# Mutational analysis of an antibody Fv against a mycobacterial secreted protein

The target is a secreted protein from Mycobacterium, whose residues carry no prefix: MRVSLFLSDAAQADAQSGKVHALGLGWRQCQTPTPPFALVLFLDIDWDETNKQHQLKCQLLTADGDPVVVPGPHGPQRILFEAAAEAGRAPGAIHGTSVRMPLTLNIPAGIPLEPGIYEWRVEVEGYERATAVEAFIVAGGGHPPASCG

The starting Fv, numbered sequentially along its heavy (H:) and light (L:) chains, is: VH: DVQLQESGPSLVKPSQTLSLTCSVTGDSISEKAWSWIRKFPGNRLEYMGYVDYDGYTYYNPSLKSRISITRDTSKNQYYLDLNSVTTEDTATYYCANGKLEYWGQGTLVTVSA VL: DIVLTQSPATLSVTPGNSVSLSCRASQSVQNFLHWYQQKSHESPRLLIKYASTLMSGIPSRFRGRGRGTRFRLSINSVETEDFGMYFCQQSYTRPKTFGGGTKLEIK

All structures and binding effects described here are computed rather than measured.

## 1. H:Glu31 to Ser and H:Asp52 to Ile

The binder is altered by H:Glu31 to Ser and H:Asp52 to Ile, and its predicted grip loosens greatly. In the parent sequence, H:Asp52 lies against Gly65 and forms a salt bridge with Arg121, while H:Glu31 only grazes Pro67. The mutant cannot be placed reliably. Losing the charge pair is a plausible cause, although the mutations are not separated.

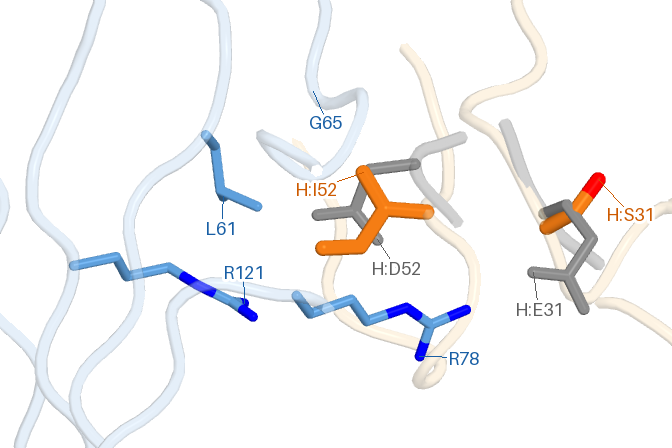
H:Asp52 to Ile and H:Glu31 to Ser near Gly65, Arg78 and Arg121, with old side chains gray, new ones orange and target residues blue. Throughout, dashed lines are the polar contacts of just the one model drawn; only those that persist from model to model count as bonds in the text.

## 2. H:Asp52 to Asn and H:Tyr56 to Arg

For H:Asp52 to Asn with H:Tyr56 to Arg, predicted binding deteriorates sharply. The parent's H:Tyr56 rests on Arg121 and Glu123, hydrogen-bonding to the latter. No dependable mutant complex emerges, perhaps because Arg121 loses an acidic partner and gains a positive neighbour.

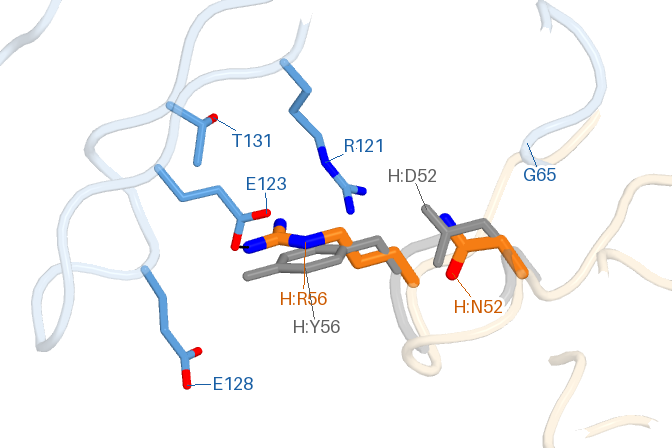
H:Tyr56 to Arg and H:Asp52 to Asn near Gly65, Arg121 and Glu123.

## 3. H:Asp52 to Asn and H:Tyr56 to Val

Carrying H:Asp52 to Asn and H:Tyr56 to Val, the binder falls far below the parent sequence in predicted binding. Its position is uncertain even without an added positive charge. Asparagine cannot form the Arg121 salt bridge and valine lacks tyrosine's ring and hydroxyl, so either loss could matter.

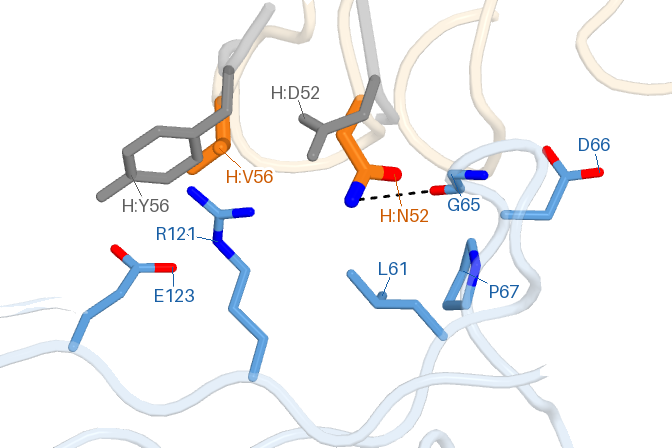
H:Asp52 to Asn and H:Tyr56 to Val near Gly65, Arg121 and Glu123.

## 4. H:Gly98 to Arg and L:Tyr50 to Phe

Introducing H:Gly98 to Arg and L:Tyr50 to Phe greatly loosens the modelled grip. Beforehand, H:Gly98 just reaches Asp64, while L:Tyr50 lies on Pro115 and Gly116 and hydrogen-bonds to the Pro115 backbone. Without a trustworthy mutant structure, crowding by arginine and loss of that bond both remain possible explanations.

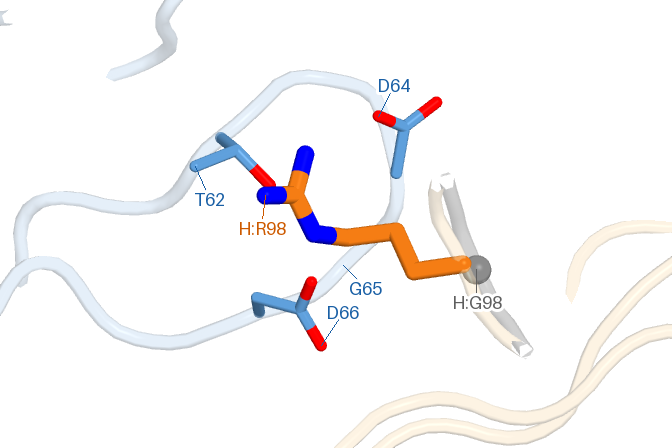
H:Gly98 to Arg, overlaid on the parent's pose near Asp64, Gly65 and Asp66.

## 5. H:Ser30 to Thr and H:Tyr50 to Asn

With H:Ser30 to Thr and H:Tyr50 to Asn, predicted binding improves. Tyrosine's packing against Asp64 and Gly65 gives way to a faint Asp64 contact, and H:Thr30 brushes Arg78 where serine had no steady partner. Elsewhere, H:Lys32 settles against Asp66 and H:Lys99 against Asp64, while H:Asp54 loses its salt bridge to Lys57. Removing the ring may let the loops seat differently, but neither mutation can be credited alone. Both are carried forward.

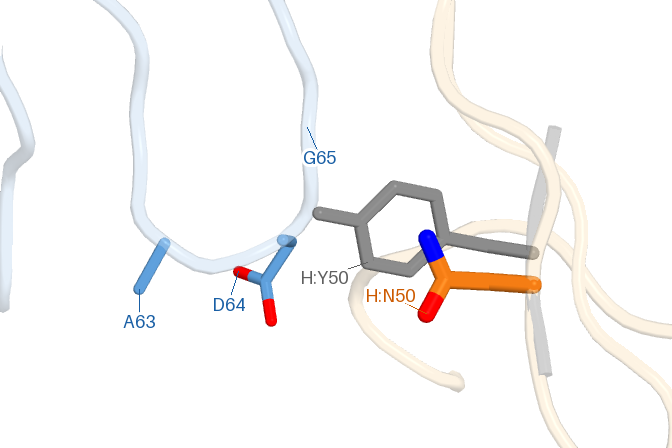
H:Tyr50 to Asn beside Ala63, Asp64 and Gly65.

## 6. H:Asp54 to Asn and L:Ser91 to Glu

The mutant bearing H:Asp54 to Asn and L:Ser91 to Glu underperforms the parent sequence in computed binding. H:Asp54 hydrogen-bonds to Gln59 and pairs with Arg121 despite the nearby Glu123, whereas asparagine merely skims Glu123. H:Tyr53 and H:Tyr56 also lose contacts. L:Ser91 lightly touches Ile117, but glutamate brings negative charge close to Asp64. Lost attraction and new repulsion may both contribute.

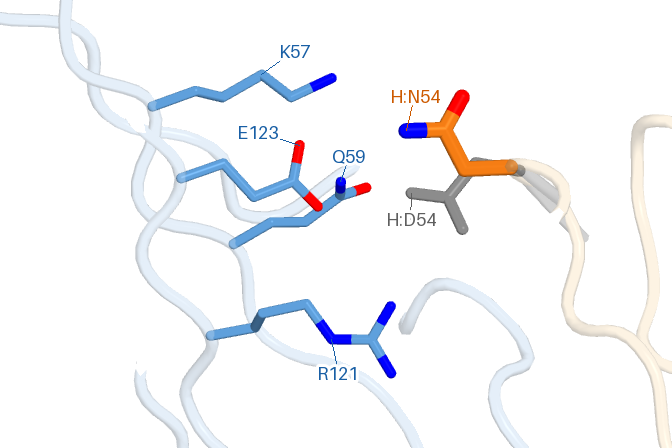
H:Asp54 to Asn among Lys57, Gln59, Arg121 and Glu123.

## 7. H:Asp52 to Gln and H:Gly98 to Tyr

The binder receives H:Asp52 to Gln and H:Gly98 to Tyr, and its expected grip becomes far looser. No convincing complex is found. Glutamine removes a charge facing Arg121, and tyrosine adds bulk near Asp64; either could disrupt the fit.

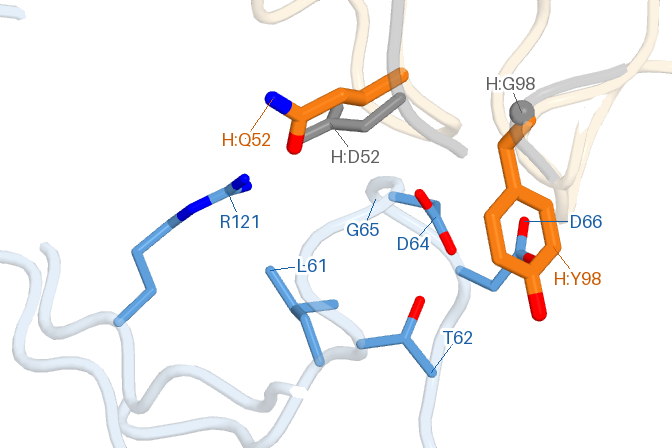
H:Asp52 to Gln and H:Gly98 to Tyr, overlaid on the parent's pose near Asp64, Gly65 and Arg121.

## 8. H:Tyr53 to Arg and H:Tyr56 to Phe

For H:Tyr53 to Arg with H:Tyr56 to Phe, the prediction is much weaker binding. The parent's H:Tyr53 nestles against Gln59, Leu61, Pro67 and Arg78, with a hydrogen bond to Gln59 and a backbone one to Gly65. Arginine may suit this partly nonpolar patch poorly, and phenylalanine has no hydroxyl to offer Glu123. The mutant's placement is too uncertain to distinguish these effects.

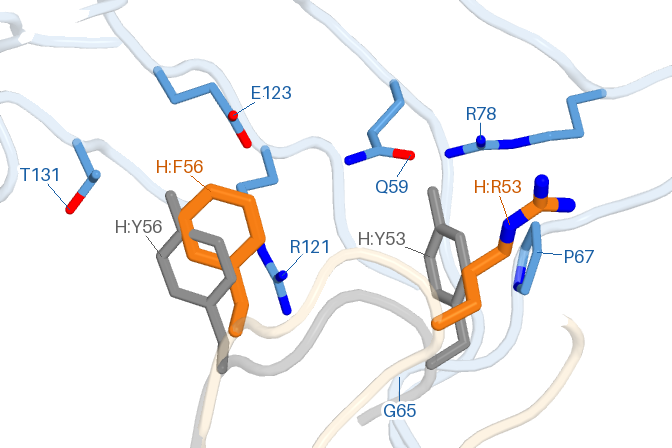
H:Tyr53 to Arg and H:Tyr56 to Phe near Gln59, Arg78, Arg121 and Glu123.

## 9. H:Ala33 to Ser and L:Val29 to Ile

Carrying H:Ala33 to Ser and L:Val29 to Ile, the binder roughly matches the parent sequence in predicted binding. Serine keeps alanine's contacts with Gly65 and Asp66, adding hydrogen bonds to Asp66 and the Asp64 backbone. The H:Lys32 and H:Lys99 contacts disappear, possibly offsetting this gain. Neither L:Val29 nor its replacement steadily engages the target. Both mutations are dropped.

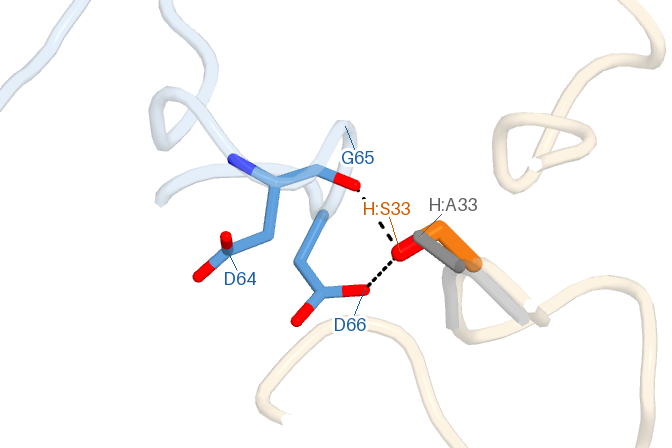
H:Ala33 to Ser beside Asp64, Gly65 and Asp66.

## 10. H:Asn50 to His

Changing H:Asn50 to His tightens the predicted grip. Asparagine grazes Asp64, histidine grazes both Ala63 and Asp64, and H:Lys32 no longer rests on Asp66. These contacts do not explain the gain, although a medium-sized ring might fit better than either asparagine or tyrosine. Histidine joins the parent sequence.

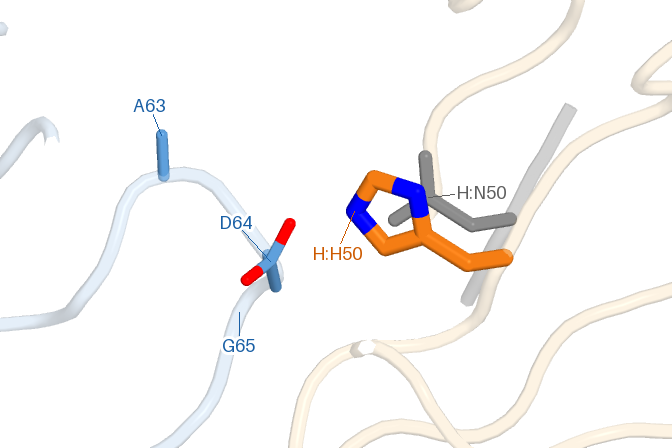
H:Asn50 to His beside Ala63, Asp64 and Gly65.

## 11. H:Gly98 to Tyr and L:Phe32 to Val

With H:Gly98 to Tyr and L:Phe32 to Val, computed binding deteriorates severely. L:Phe32 covers Gly116, Ile117 and Ile137, a hydrophobic patch that valine is probably too short to span. Tyrosine near Asp64 could equally be responsible, and the mutant has no well-defined bound position.

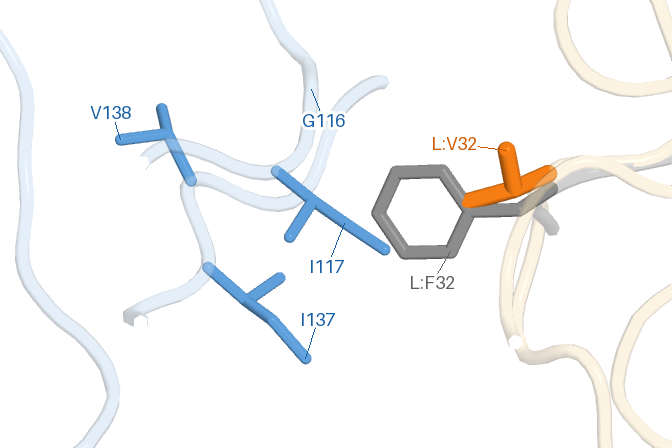
L:Phe32 to Val, overlaid on the parent's pose near Gly116, Ile117 and Ile137.

## 12. H:Tyr53 to Arg and L:Tyr50 to Phe

The mutant combining H:Tyr53 to Arg and L:Tyr50 to Phe trails the parent sequence widely in predicted binding. It yields no reliable complex. In this parent, L:Tyr50 simply rests on Gly116, whereas H:Tyr53 engages a broad patch that includes the positive Arg78. This casts suspicion on the arginine without isolating it.

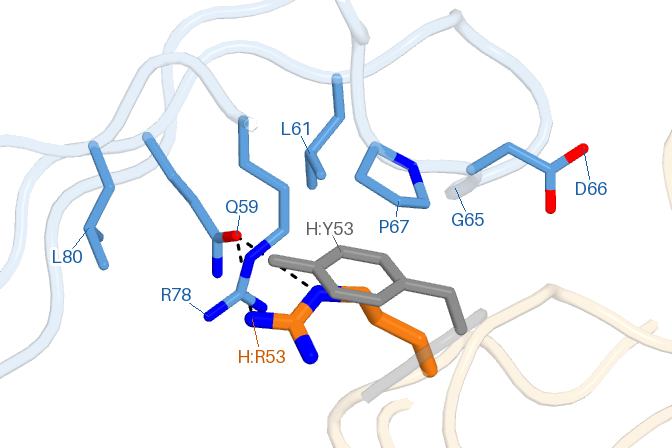
H:Tyr53 to Arg among Gln59, Leu61, Pro67 and Arg78.

## 13. L:Asn31 to Met and L:Tyr50 to Arg

The binder is altered by L:Asn31 to Met and L:Tyr50 to Arg, and its modelled grip tightens. Methionine exchanges asparagine's hydrogen bond to the Gly140 backbone for packing against Pro115, Ala139 and Gly140. Arginine gives up tyrosine's Gly116 contact, lies along Pro115 and forms a salt bridge with Glu114. Together these gains appear to outweigh H:Asp52 nearing the like-charged Glu119 and H:Lys99 leaving Asp64. Both mutations are retained.

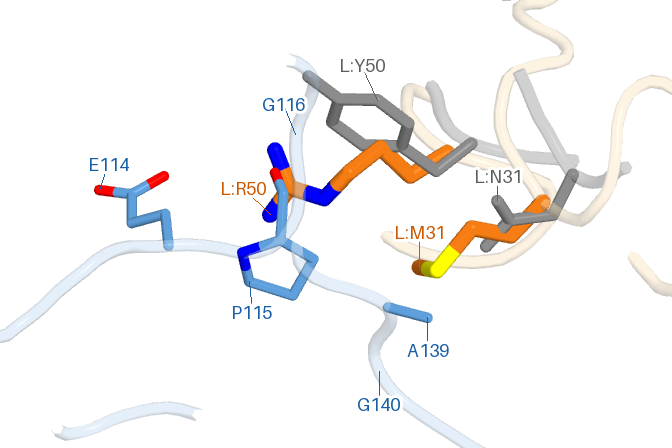
L:Tyr50 to Arg and L:Asn31 to Met near Glu114, Pro115, Ala139 and Gly140.

## 14. L:Gln30 to Met

For L:Gln30 to Met, predicted binding holds about steady. Glutamine's glancing contacts with Gln29, Ile137 and Ala139 become firmer packing against Ile137, but L:Met31 loses Pro115. The effects may cancel, and the parent sequence is kept.

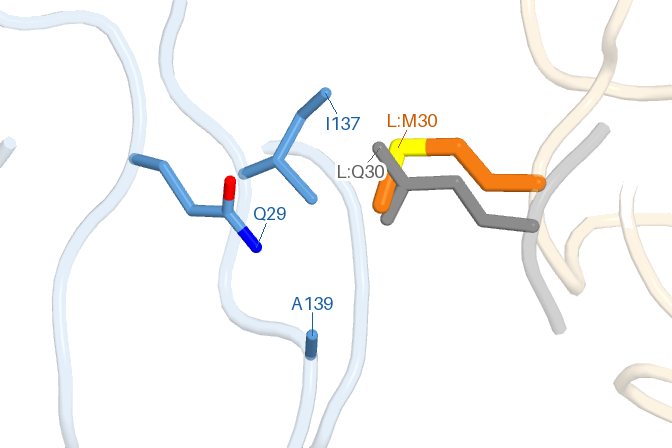
L:Gln30 to Met beside Gln29, Ile137 and Ala139.

## 15. L:Gln30 to Met and L:Ser91 to Ala

Bearing L:Gln30 to Met and L:Ser91 to Ala, the binder approximately equals the parent sequence in expected binding. The trade between Ile137 and Pro115 recurs, and alanine brushes Ile117 as serine does, suggesting that the hydroxyl contributes little. Neither mutation is adopted.

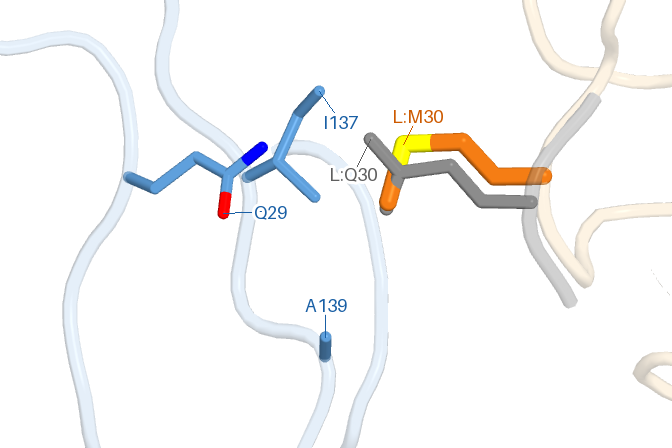
L:Gln30 to Met in the double mutant, near Gln29, Ile137 and Ala139.

## 16. H:Gly98 to Trp

Changing H:Gly98 to Trp drastically loosens the predicted grip. Glycine lies just within reach of Asp64, while the mutant cannot be positioned with confidence. This single mutation implicates the site directly and agrees with the arginine and tyrosine mutants. There is probably little room here, or the loop needs glycine's flexibility.

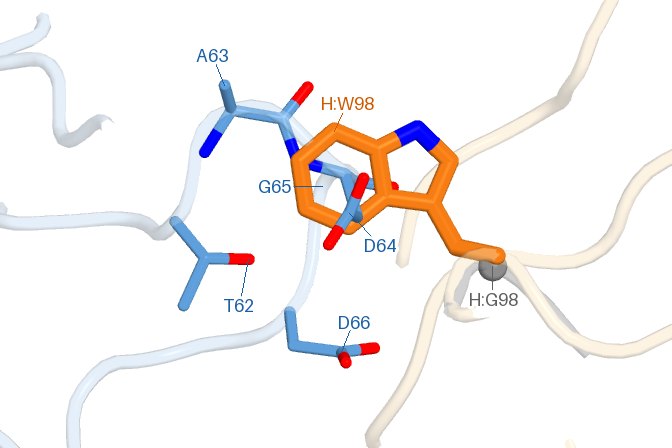
H:Gly98 to Trp, overlaid on the parent's pose near Thr62, Asp64 and Asp66.

## The final design and the target's preferences

The best design is mutant 13, which accumulates H:Ser30 to Thr, H:Tyr50 to His, L:Asn31 to Met and L:Tyr50 to Arg. It is predicted to bind far better than the starting Fv, through a confidently modelled interface.

Its sequence is: VH: DVQLQESGPSLVKPSQTLSLTCSVTGDSITEKAWSWIRKFPGNRLEYMGHVDYDGYTYYNPSLKSRISITRDTSKNQYYLDLNSVTTEDTATYYCANGKLEYWGQGTLVTVSA VL: DIVLTQSPATLSVTPGNSVSLSCRASQSVQMFLHWYQQKSHESPRLLIKRASTLMSGIPSRFRGRGRGTRFRLSINSVETEDFGMYFCQQSYTRPKTFGGGTKLEIK

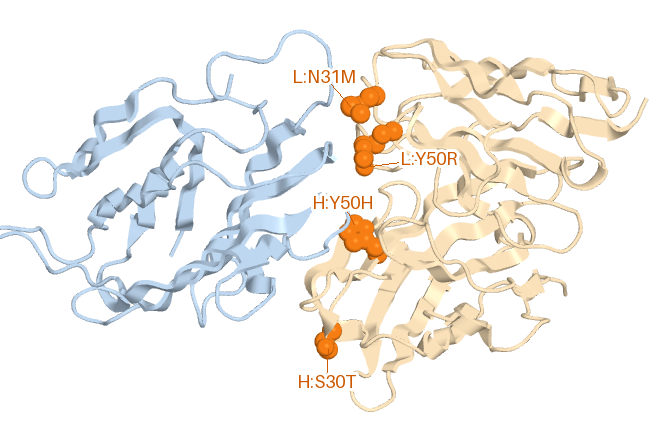
The final complex, with the target pale blue, the binder pale orange and side chains differing from the start as orange spheres.

In the heavy chain, the predictions favor acidic H:Asp52 and H:Asp54 around Arg121, with aromatic hydrogen-bonding residues at H:Tyr53 and H:Tyr56. In the light chain, they favor nonpolar packing by L:Met31, L:Phe32 and L:Tyr92, and positive L:Arg50, L:Arg94 and L:Lys96 opposite Glu114, Glu119 and Asp64, respectively. H:Glu31 adds a salt bridge to Arg78. These preferences rest on paired mutations or modelled contacts alone, whereas single mutations support H:His50 and H:Gly98.

L:Gln30 appears to tolerate methionine, and H:Ala33 and L:Ser91 either alanine or serine. The predictions argue against bulk at H:Gly98 and, less directly, against neutralizing the acids facing Arg121, replacing H:Tyr53, H:Tyr56 or L:Phe32, or placing an acid beside Asp64.